Reading the interface of a minibinder, mutant by mutant

An aspartate stands on a helix of the target, a bacterial DUF4325 domain-containing protein, with three more acidic side chains just beyond it. Nearby loops offer a mixture of polar and hydrophobic groups. Facing this site is a helical minibinder of 64 residues.

Target: MILDVAKLAGSEILSGAPSGRHLYAKLVEMLPDEPSGPEPLFLDFRGVQVATASFLRESVIAFRTFVRSRKSNFYPAVANAVTDVIDDLVEVVQPRGDVLMLCTLGLDGEVIRCRRIGTLDPKQQLTFDLVSRHGETTATQLMEIERSDVKVTAWNNRLSSLSSLGLISEQAQGRTKTYKPIFAGGEGGS

Starting binder: MSEREREILRAYRRFKRALARAGLDRRKAREIRKRFVYAVLRSDDVEAVLREWLRIIEEAARRQ

Modelled complex:
Amino acid sequence: MILDVAKLAGSEILSGAPSGRHLYAKLVEMLPDEPSGPEPLFLDFRGVQVATASFLRESVIAFRTFVRSRKSNFYPAVANAVTDVIDDLVEVVQPRGDVLMLCTLGLDGEVIRCRRIGTLDPKQQLTFDLVSRHGETTATQLMEIERSDVKVTAWNNRLSSLSSLGLISEQAQGRTKTYKPIFAGGEGGS
Amino acid sequence: MSEREREILRAYRRFKRALARAGLDRRKAREIRKRFVYAVLRSDDVEAVLREWLRIIEEAARRQ
């Protein structure tokens, strides 16, 4: 799903917390019915020239947190942000130990590449890399693959944390949760 | 888009071109950009802010 941020906000200059909260309310209003399975939701910043940190915090970050906290099948990411907007996004996420997916979409909406901003700790980074490499997996499967003394409960917590950040998809299958990549494989795409 | 927004965007484009030409290190360039954006969004005189910040860029480039 793709939402045109410049159109919804009515400007290429996005500034201030009140304007951020206004966009947030519009983004929530635009949410359709839940999809049957996990899917990306792109906040398309094409045409946005300026987006200040306070605006981004109250719109983008707040919206991602809302969507993920309700266990939605939508996985928000920022698309097509210019360097200046990315710099402000980094300033919002980095000091908080937060992360965000950034993607490039083609004119037809195809995902060209995705990358993460922000820093994962070593355990989160390992877990993210394992999901990216192995695809659809469970906490039990990761425990068996890694052959470490890390117990399945710890693997569940790591996987659930990444899903709450919106970096990997989570889907319940009975009493078991499966996890898989939700965004394109990052570097090497064009 | 309002006339004020158009004026700010024109000033921002001129500012960005000057900032790029100055060849400042990335951290300094980001700091200058953020301060310019803060100043221009609060000002009633966009051109005066632009002139001041173009001068600030030139000064930073000389000290580098």
């Amino acid at each position: 799903m793709i939402l045109d941020v410049a159109k919804l906000a009515g400007s290429e200059i996005l500034s201030g917390a009140p304007s951020g909260r206004h966009l947030y309310a519009k983004l929530v209003e635009m949410l359709p019915d839940e999809p049957s399975g996990p899917e990306p939701l792109f906040l398309d910043f094409r045409g946005v020239q300026v987006a200040t940190a306070s605006f981004l915090r109250e719109s983008v970050i707040a919206f991602r947190t809302f969507v993920r906290s309700r266990k939605s099948n939508f996985y928000p990411a920022v698309a097509n942000a210019v360097t200046d907007v990315i710099d402000d996004l980094v300033e919002v996420v980095q000091p908080r130990g937060d992360v965000l997916m950034l993607c490039t979409l083609g004119l037809d909406g195809e995902v060209i590449r995705c990358r993460r901003i922000g820093t994962l700790d070593p355990k989160q980074q390992l877990t993210f890399d394992l999901v990216s490499r192995h695809g659809e997996t469970t906490a039990t499967q990761l425990m068996e693959i890694e052959r470490s003394d890390v117990k399945v409960t710890a693997w569940n917590n790591r996987l659930s944390s990444l899903s709450s950040l919106g970096l990997i998809s989570e889907q319940a299958q009975g009493r078991t949760k499966t996890y898989k990549p939700i965004f394109a494989g990052g570097e090497g795409g064009s | 888009m309002s006339e004020r927004e158009r004026e700010i965007l024109r000033a921002y484009r001129r500012f960005k071109r000057a900032l790029a030409r100055a060849g400042l290190d990335r951290r300094k360039a980001r700091e200058i950009r953020k301060r310019f954006v803060y100043a221009v969004l609060r000002s009633d005189d966009v051109e005066a802010v632009l002139r001041e910040w173009l001068r600030i860029i030139e000064e930073a480039a000389r000290r580098q």

The aspartate is the target's D84, and its acidic neighbours are D87, D88 and E91. Every mutation is in the binder, and each mutant is compared with the parent, the best design so far. All structures and outcomes here are computed predictions about the interface, not measurements.

Does Y12I leave the binder holding the target better or worse than the parent?

Result: worse, by prediction. Y12, on the binder's first helix, rests against the target's V50 and hydrogen bonds to D84. Isoleucine has no hydroxyl and only grazes V50, which probably explains the loss.

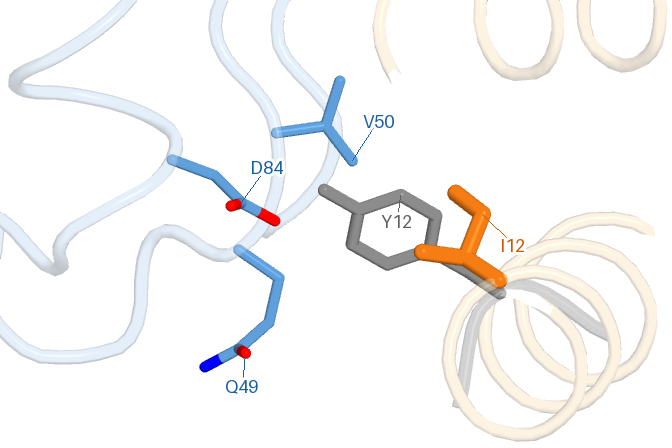
Y12I near target Q49, V50 and D84, with the old side chain gray, the new one orange and target residues blue. Here and below, any dashes link polar atoms that lie close in one sampled model; a bond that most other predictions lack is treated as absent in the text.

Do E5Y, R33P and L41F together damage the interface?

Result: yes, predicted binding suffers badly. The mutant cannot be placed reliably on the target. In the parent, E5 hydrogen bonds to the target's S11, R33 forms salt bridges with D84 and D88, and L41 only brushes the loops. Proline may also disrupt the binder's second helix, but we cannot single it out.

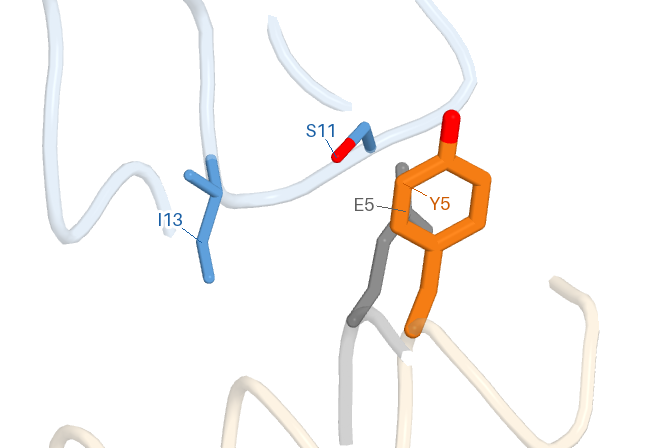
E5Y with target S11 and I13.

Is L9Q an upgrade or a downgrade?

Result: a large predicted downgrade. L9 lies against the target's E12, I13 and Q49. Glutamine loses Q49, and the binder's E5 and K34 lose packing too. This first-helix position seems to suit a hydrophobic side chain.

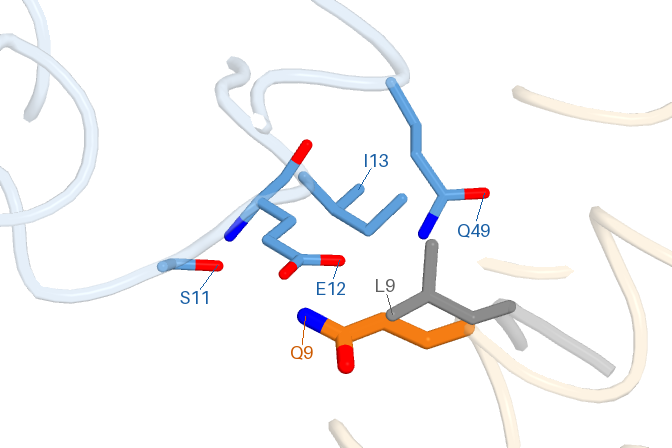
L9Q with target E12, I13 and Q49.

Claim: the mutant with L9V, R13Q and R30E binds about as well as the parent. True or false?

Result: false; it is predicted to bind far worse. No dependable bound arrangement emerges. Valine shortens L9, and R13 hardly reaches the target's E12 to begin with. R30E puts a negative charge where arginine lay against the target's D87, so repulsion may contribute.

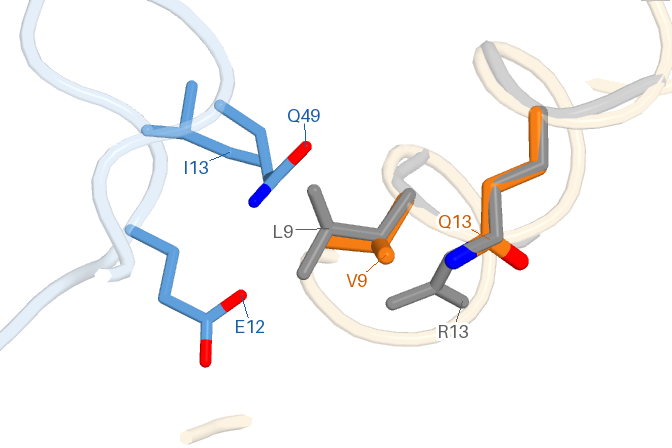
L9V and R13Q, laid onto the parent's pose, with target E12, I13 and Q49.

Tell me, does the R30Y mutant grip the target more or less firmly than the parent?

Result: more firmly, in the model. On the second helix, R30 touches only the target's D87. Tyrosine spreads across D87 and E91 and hydrogen bonds to D88, while the binder's R33 gains a bond to the D84 backbone. Even acidic side chains have carbon stems for a ring to rest on. This mutant becomes the parent.

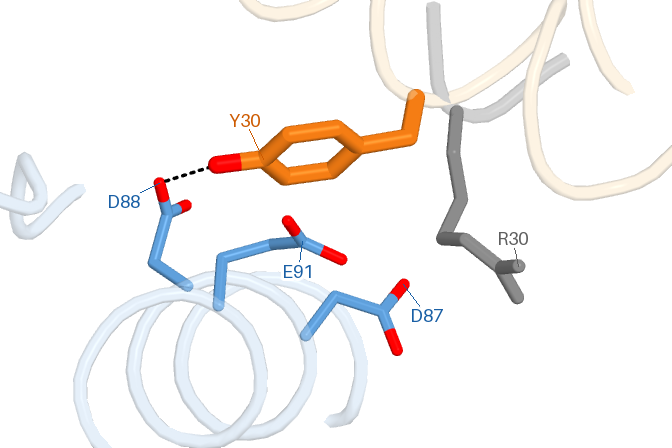
R30Y with target D87, D88 and E91.

One helical turn along, does R33Y harm the interface?

Result: yes, computed binding drops sharply. Tyrosine still leans on the target's D84, but the backbone hydrogen bond and the salt bridges to D84 and D88 vanish. The likely cost is leaving those acids short of positive partners.

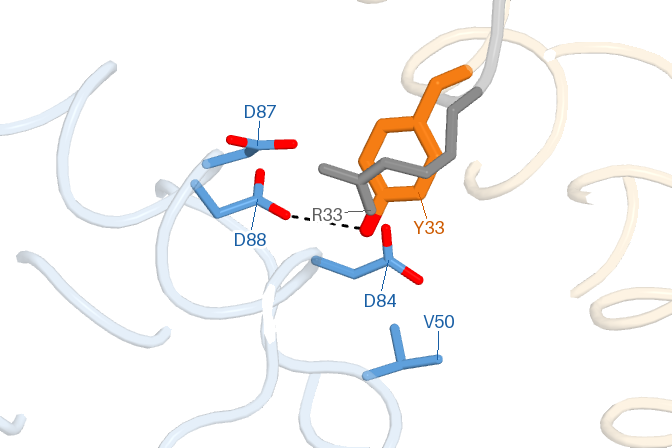
R33Y with target D84, D87 and D88.

Are Y12F, K16E and R33W together a step up or down?

Result: a long step down in predicted binding. The model finds no trustworthy placement. All three original residues make polar contacts with the target's D84. Phenylalanine removes a hydroxyl, glutamate reverses a charge and tryptophan removes another, so D84 plausibly loses its support.

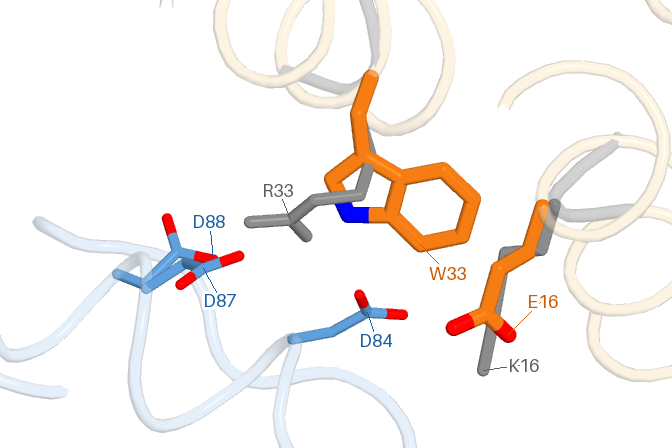
R33W and K16E, laid onto the parent's pose, with target D84, D87 and D88.

True or false: L9P, Y12H and K16Q leave binding about equal?

Result: false; modelled binding is far weaker. H12 and Q16 both hydrogen bond to the target's D84, and the binder's R13 and V37 gain contacts. However, the K16 salt bridge goes, P9 misses the target's Q49, and E5 releases S11 and I13. Proline may distort the first helix, though its share is unknown.

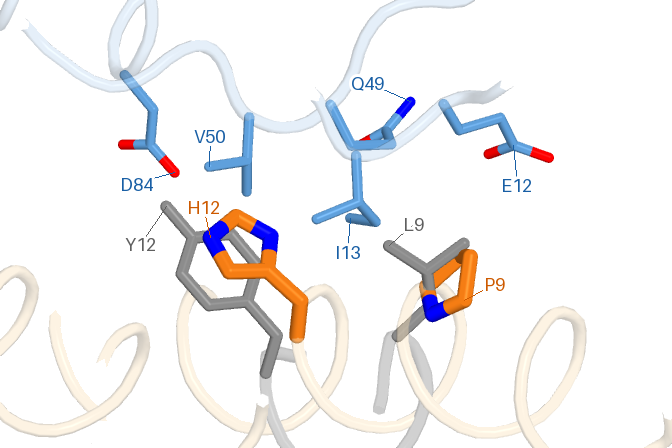
Y12H and L9P with target E12, I13, Q49, V50 and D84.

With Y12L, K16R and R33Y, does the binder hold the target better or worse than the parent?

Result: worse, as computed. R16 keeps the salt bridge to the target's D84 and adds hydrogen bonds to Q49. But L12 barely reaches Q49 and V50, and neither L12 nor Y33 retains a polar bond to the acids. Those losses apparently outweigh the gain.

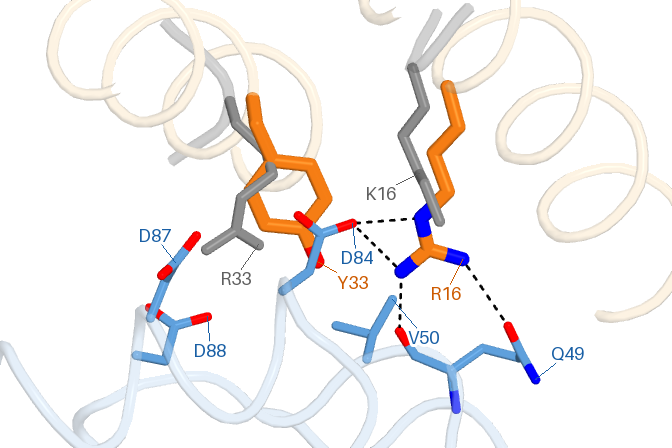
R33Y and K16R with target Q49, D84 and D88.

Would you say E5Q damages the interface?

Result: yes, binding is expected to suffer. Near the start of the first helix, glutamine still touches the target's I13 but loses the hydrogen bond to S11. A charged carboxylate is probably the better acceptor for that serine.

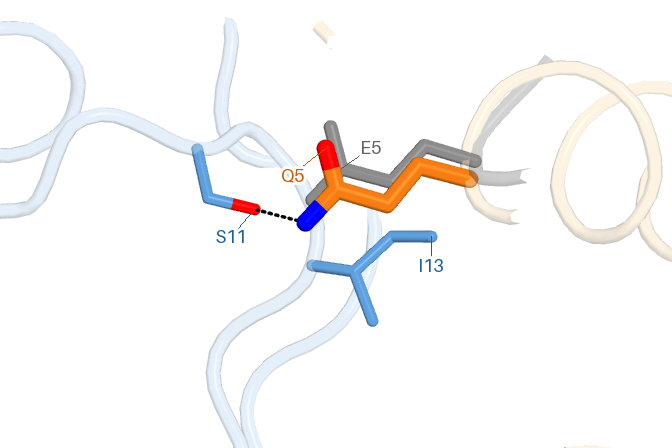
E5Q with target S11 and I13.

Is the combination of K16R, L19R and R33Y an upgrade or a downgrade?

Result: a predicted upgrade. L19, on the first helix, has no consistent target contact, but R19 forms a salt bridge with the target's D84. R16 trades D84 for a hydrogen bond to Q49, and the binder's E5, Y12 and V37 gain packing. Y33 again merely leans on D84, so R19 may replace the charge it gives up. All three mutations pass into the new parent.

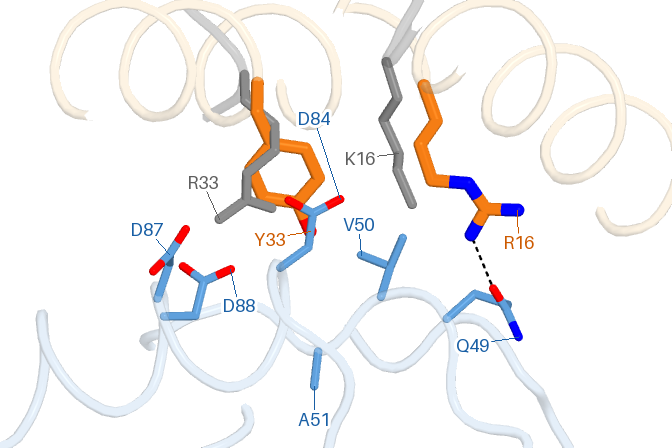
R33Y and K16R with target Q49, V50, D84 and D88.

Claim: L9R binds about as well as this parent. True or false?

Result: false; the prediction is weaker binding. Arginine gains a salt bridge with the target's E12, and the binder's L41 reaches S15, but position 9 loses Q49. As with glutamine, a polar group seems a poor substitute for leucine's fit.

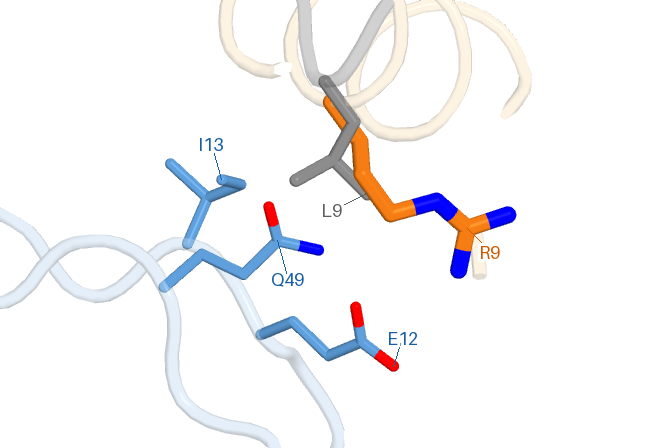
L9R with target E12, I13 and Q49.

Does the Y33I mutant bind the target better or worse than the parent?

Result: far worse, by prediction. The parent's ring lies against the target's D84, whereas the mutant has no reliable bound position. Short, branched isoleucine may lack the reach that arginine and tyrosine share.

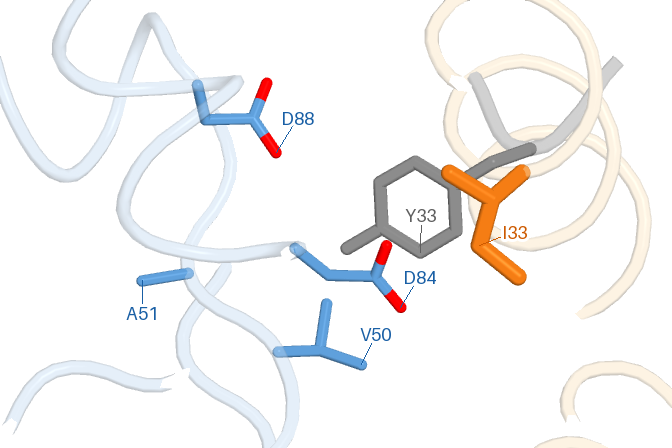
Y33I, laid onto the parent's pose, with target V50, D84 and D88.

Does Y12L, made alone in this parent, harm the interface?

Result: no, it is predicted to help. Leucine keeps the target's Q49 but gives up V50 and the hydrogen bond to D84. Meanwhile the binder's R16 gains a D84 salt bridge and a bond to the Q49 backbone, perhaps using the freed space. This mutant becomes the parent. It differs from the unsuccessful Y12L, K16R, R33Y mutant only by L19R, which shows the value of R19 in this setting.

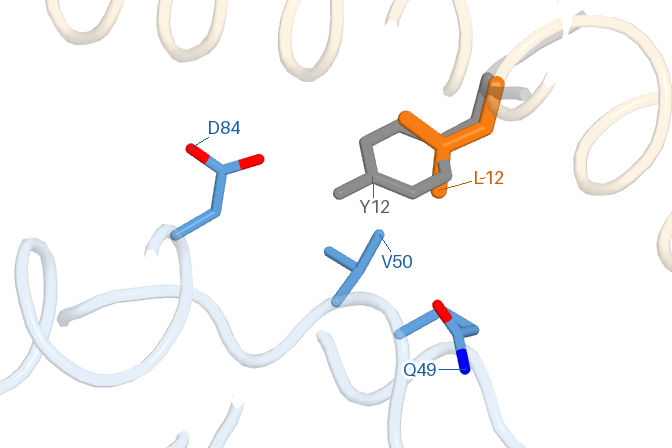
Y12L with target Q49, V50 and D84.

Do E5I, R16K and Y30K amount to an upgrade or a downgrade?

Result: a steep computed downgrade. I5 loses the target's S11, K16 keeps D84 but loses Q49, and K30 retains only D87. A new salt bridge from the binder's K34 to D88 apparently cannot offset losing hydrogen bonds in three places.

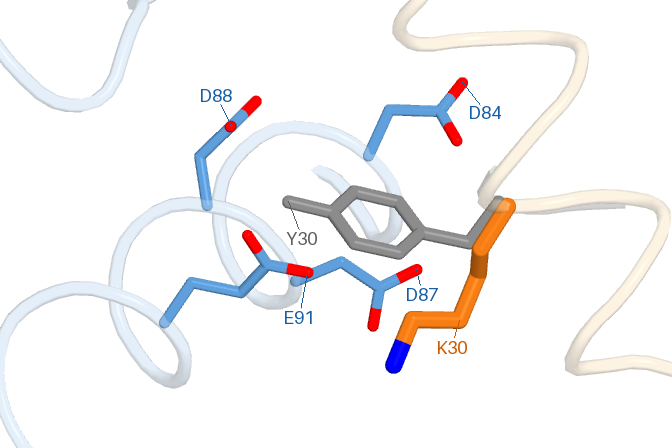
Y30K with target D87, D88 and E91.

True or false: R16Q, Y30R and V37I together bind about as well as the parent?

Result: true, as modelled. Q16 keeps just a hydrogen bond to the target's D84, and L12 loses Q49. In exchange, R30 forms salt bridges with D88 and E91, and I37 settles against V50, which valine only skims. Gains and losses seem to cancel, and the parent stays.

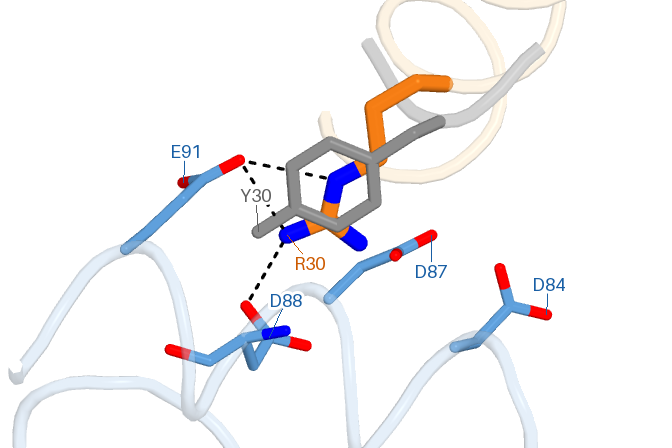
Y30R with target D87, D88 and E91.

Does R26H leave the binder with a stronger or a weaker hold on the target?

Result: neither; predicted binding looks about equal. On the second helix, histidine swaps a salt bridge with the target's D87 for a hydrogen bond. Either seems adequate, and the parent is retained.

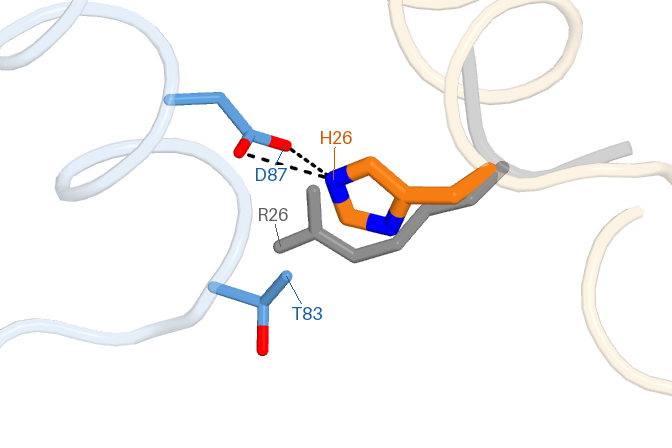
R26H with target T83 and D87.

The best design carries Y12L, K16R, L19R, R30Y and R33Y. It is predicted to bind far better than the starting binder, with a confidently modelled interface.

Final binder: MSEREREILRALRRFRRARARAGLDRRKAYEIYKRFVYAVLRSDDVEAVLREWLRIIEEAARRQ

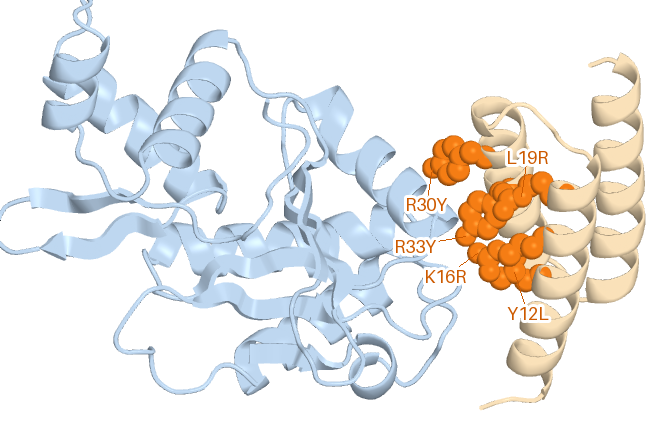
The final complex, with the target pale blue, the binder pale orange and side chains changed from the start as orange spheres.

So what does this target want? At its loops, the predictions favor binder E5 bonding to S11, hydrophobic I8 and L9 against I13, and R16 linking Q49 to D84. Along its acidic helix, they favor R19 paired with D84, Y33 resting on that same aspartate, and Y30 covering D87, D88 and E91. Arginine or histidine at binder position 26 serves D87, and K34 pairs with E91.

Context matters: leucine at 12 and tyrosine at 33 come out ahead only in designs with R19. The predictions argue against polar residues at 9, losing the carboxylate at 5, isoleucine at 33, and taking polar partners from D84 without replacing them. Helical prolines and new acids facing the acidic helix also look risky, although they appear only alongside other mutations.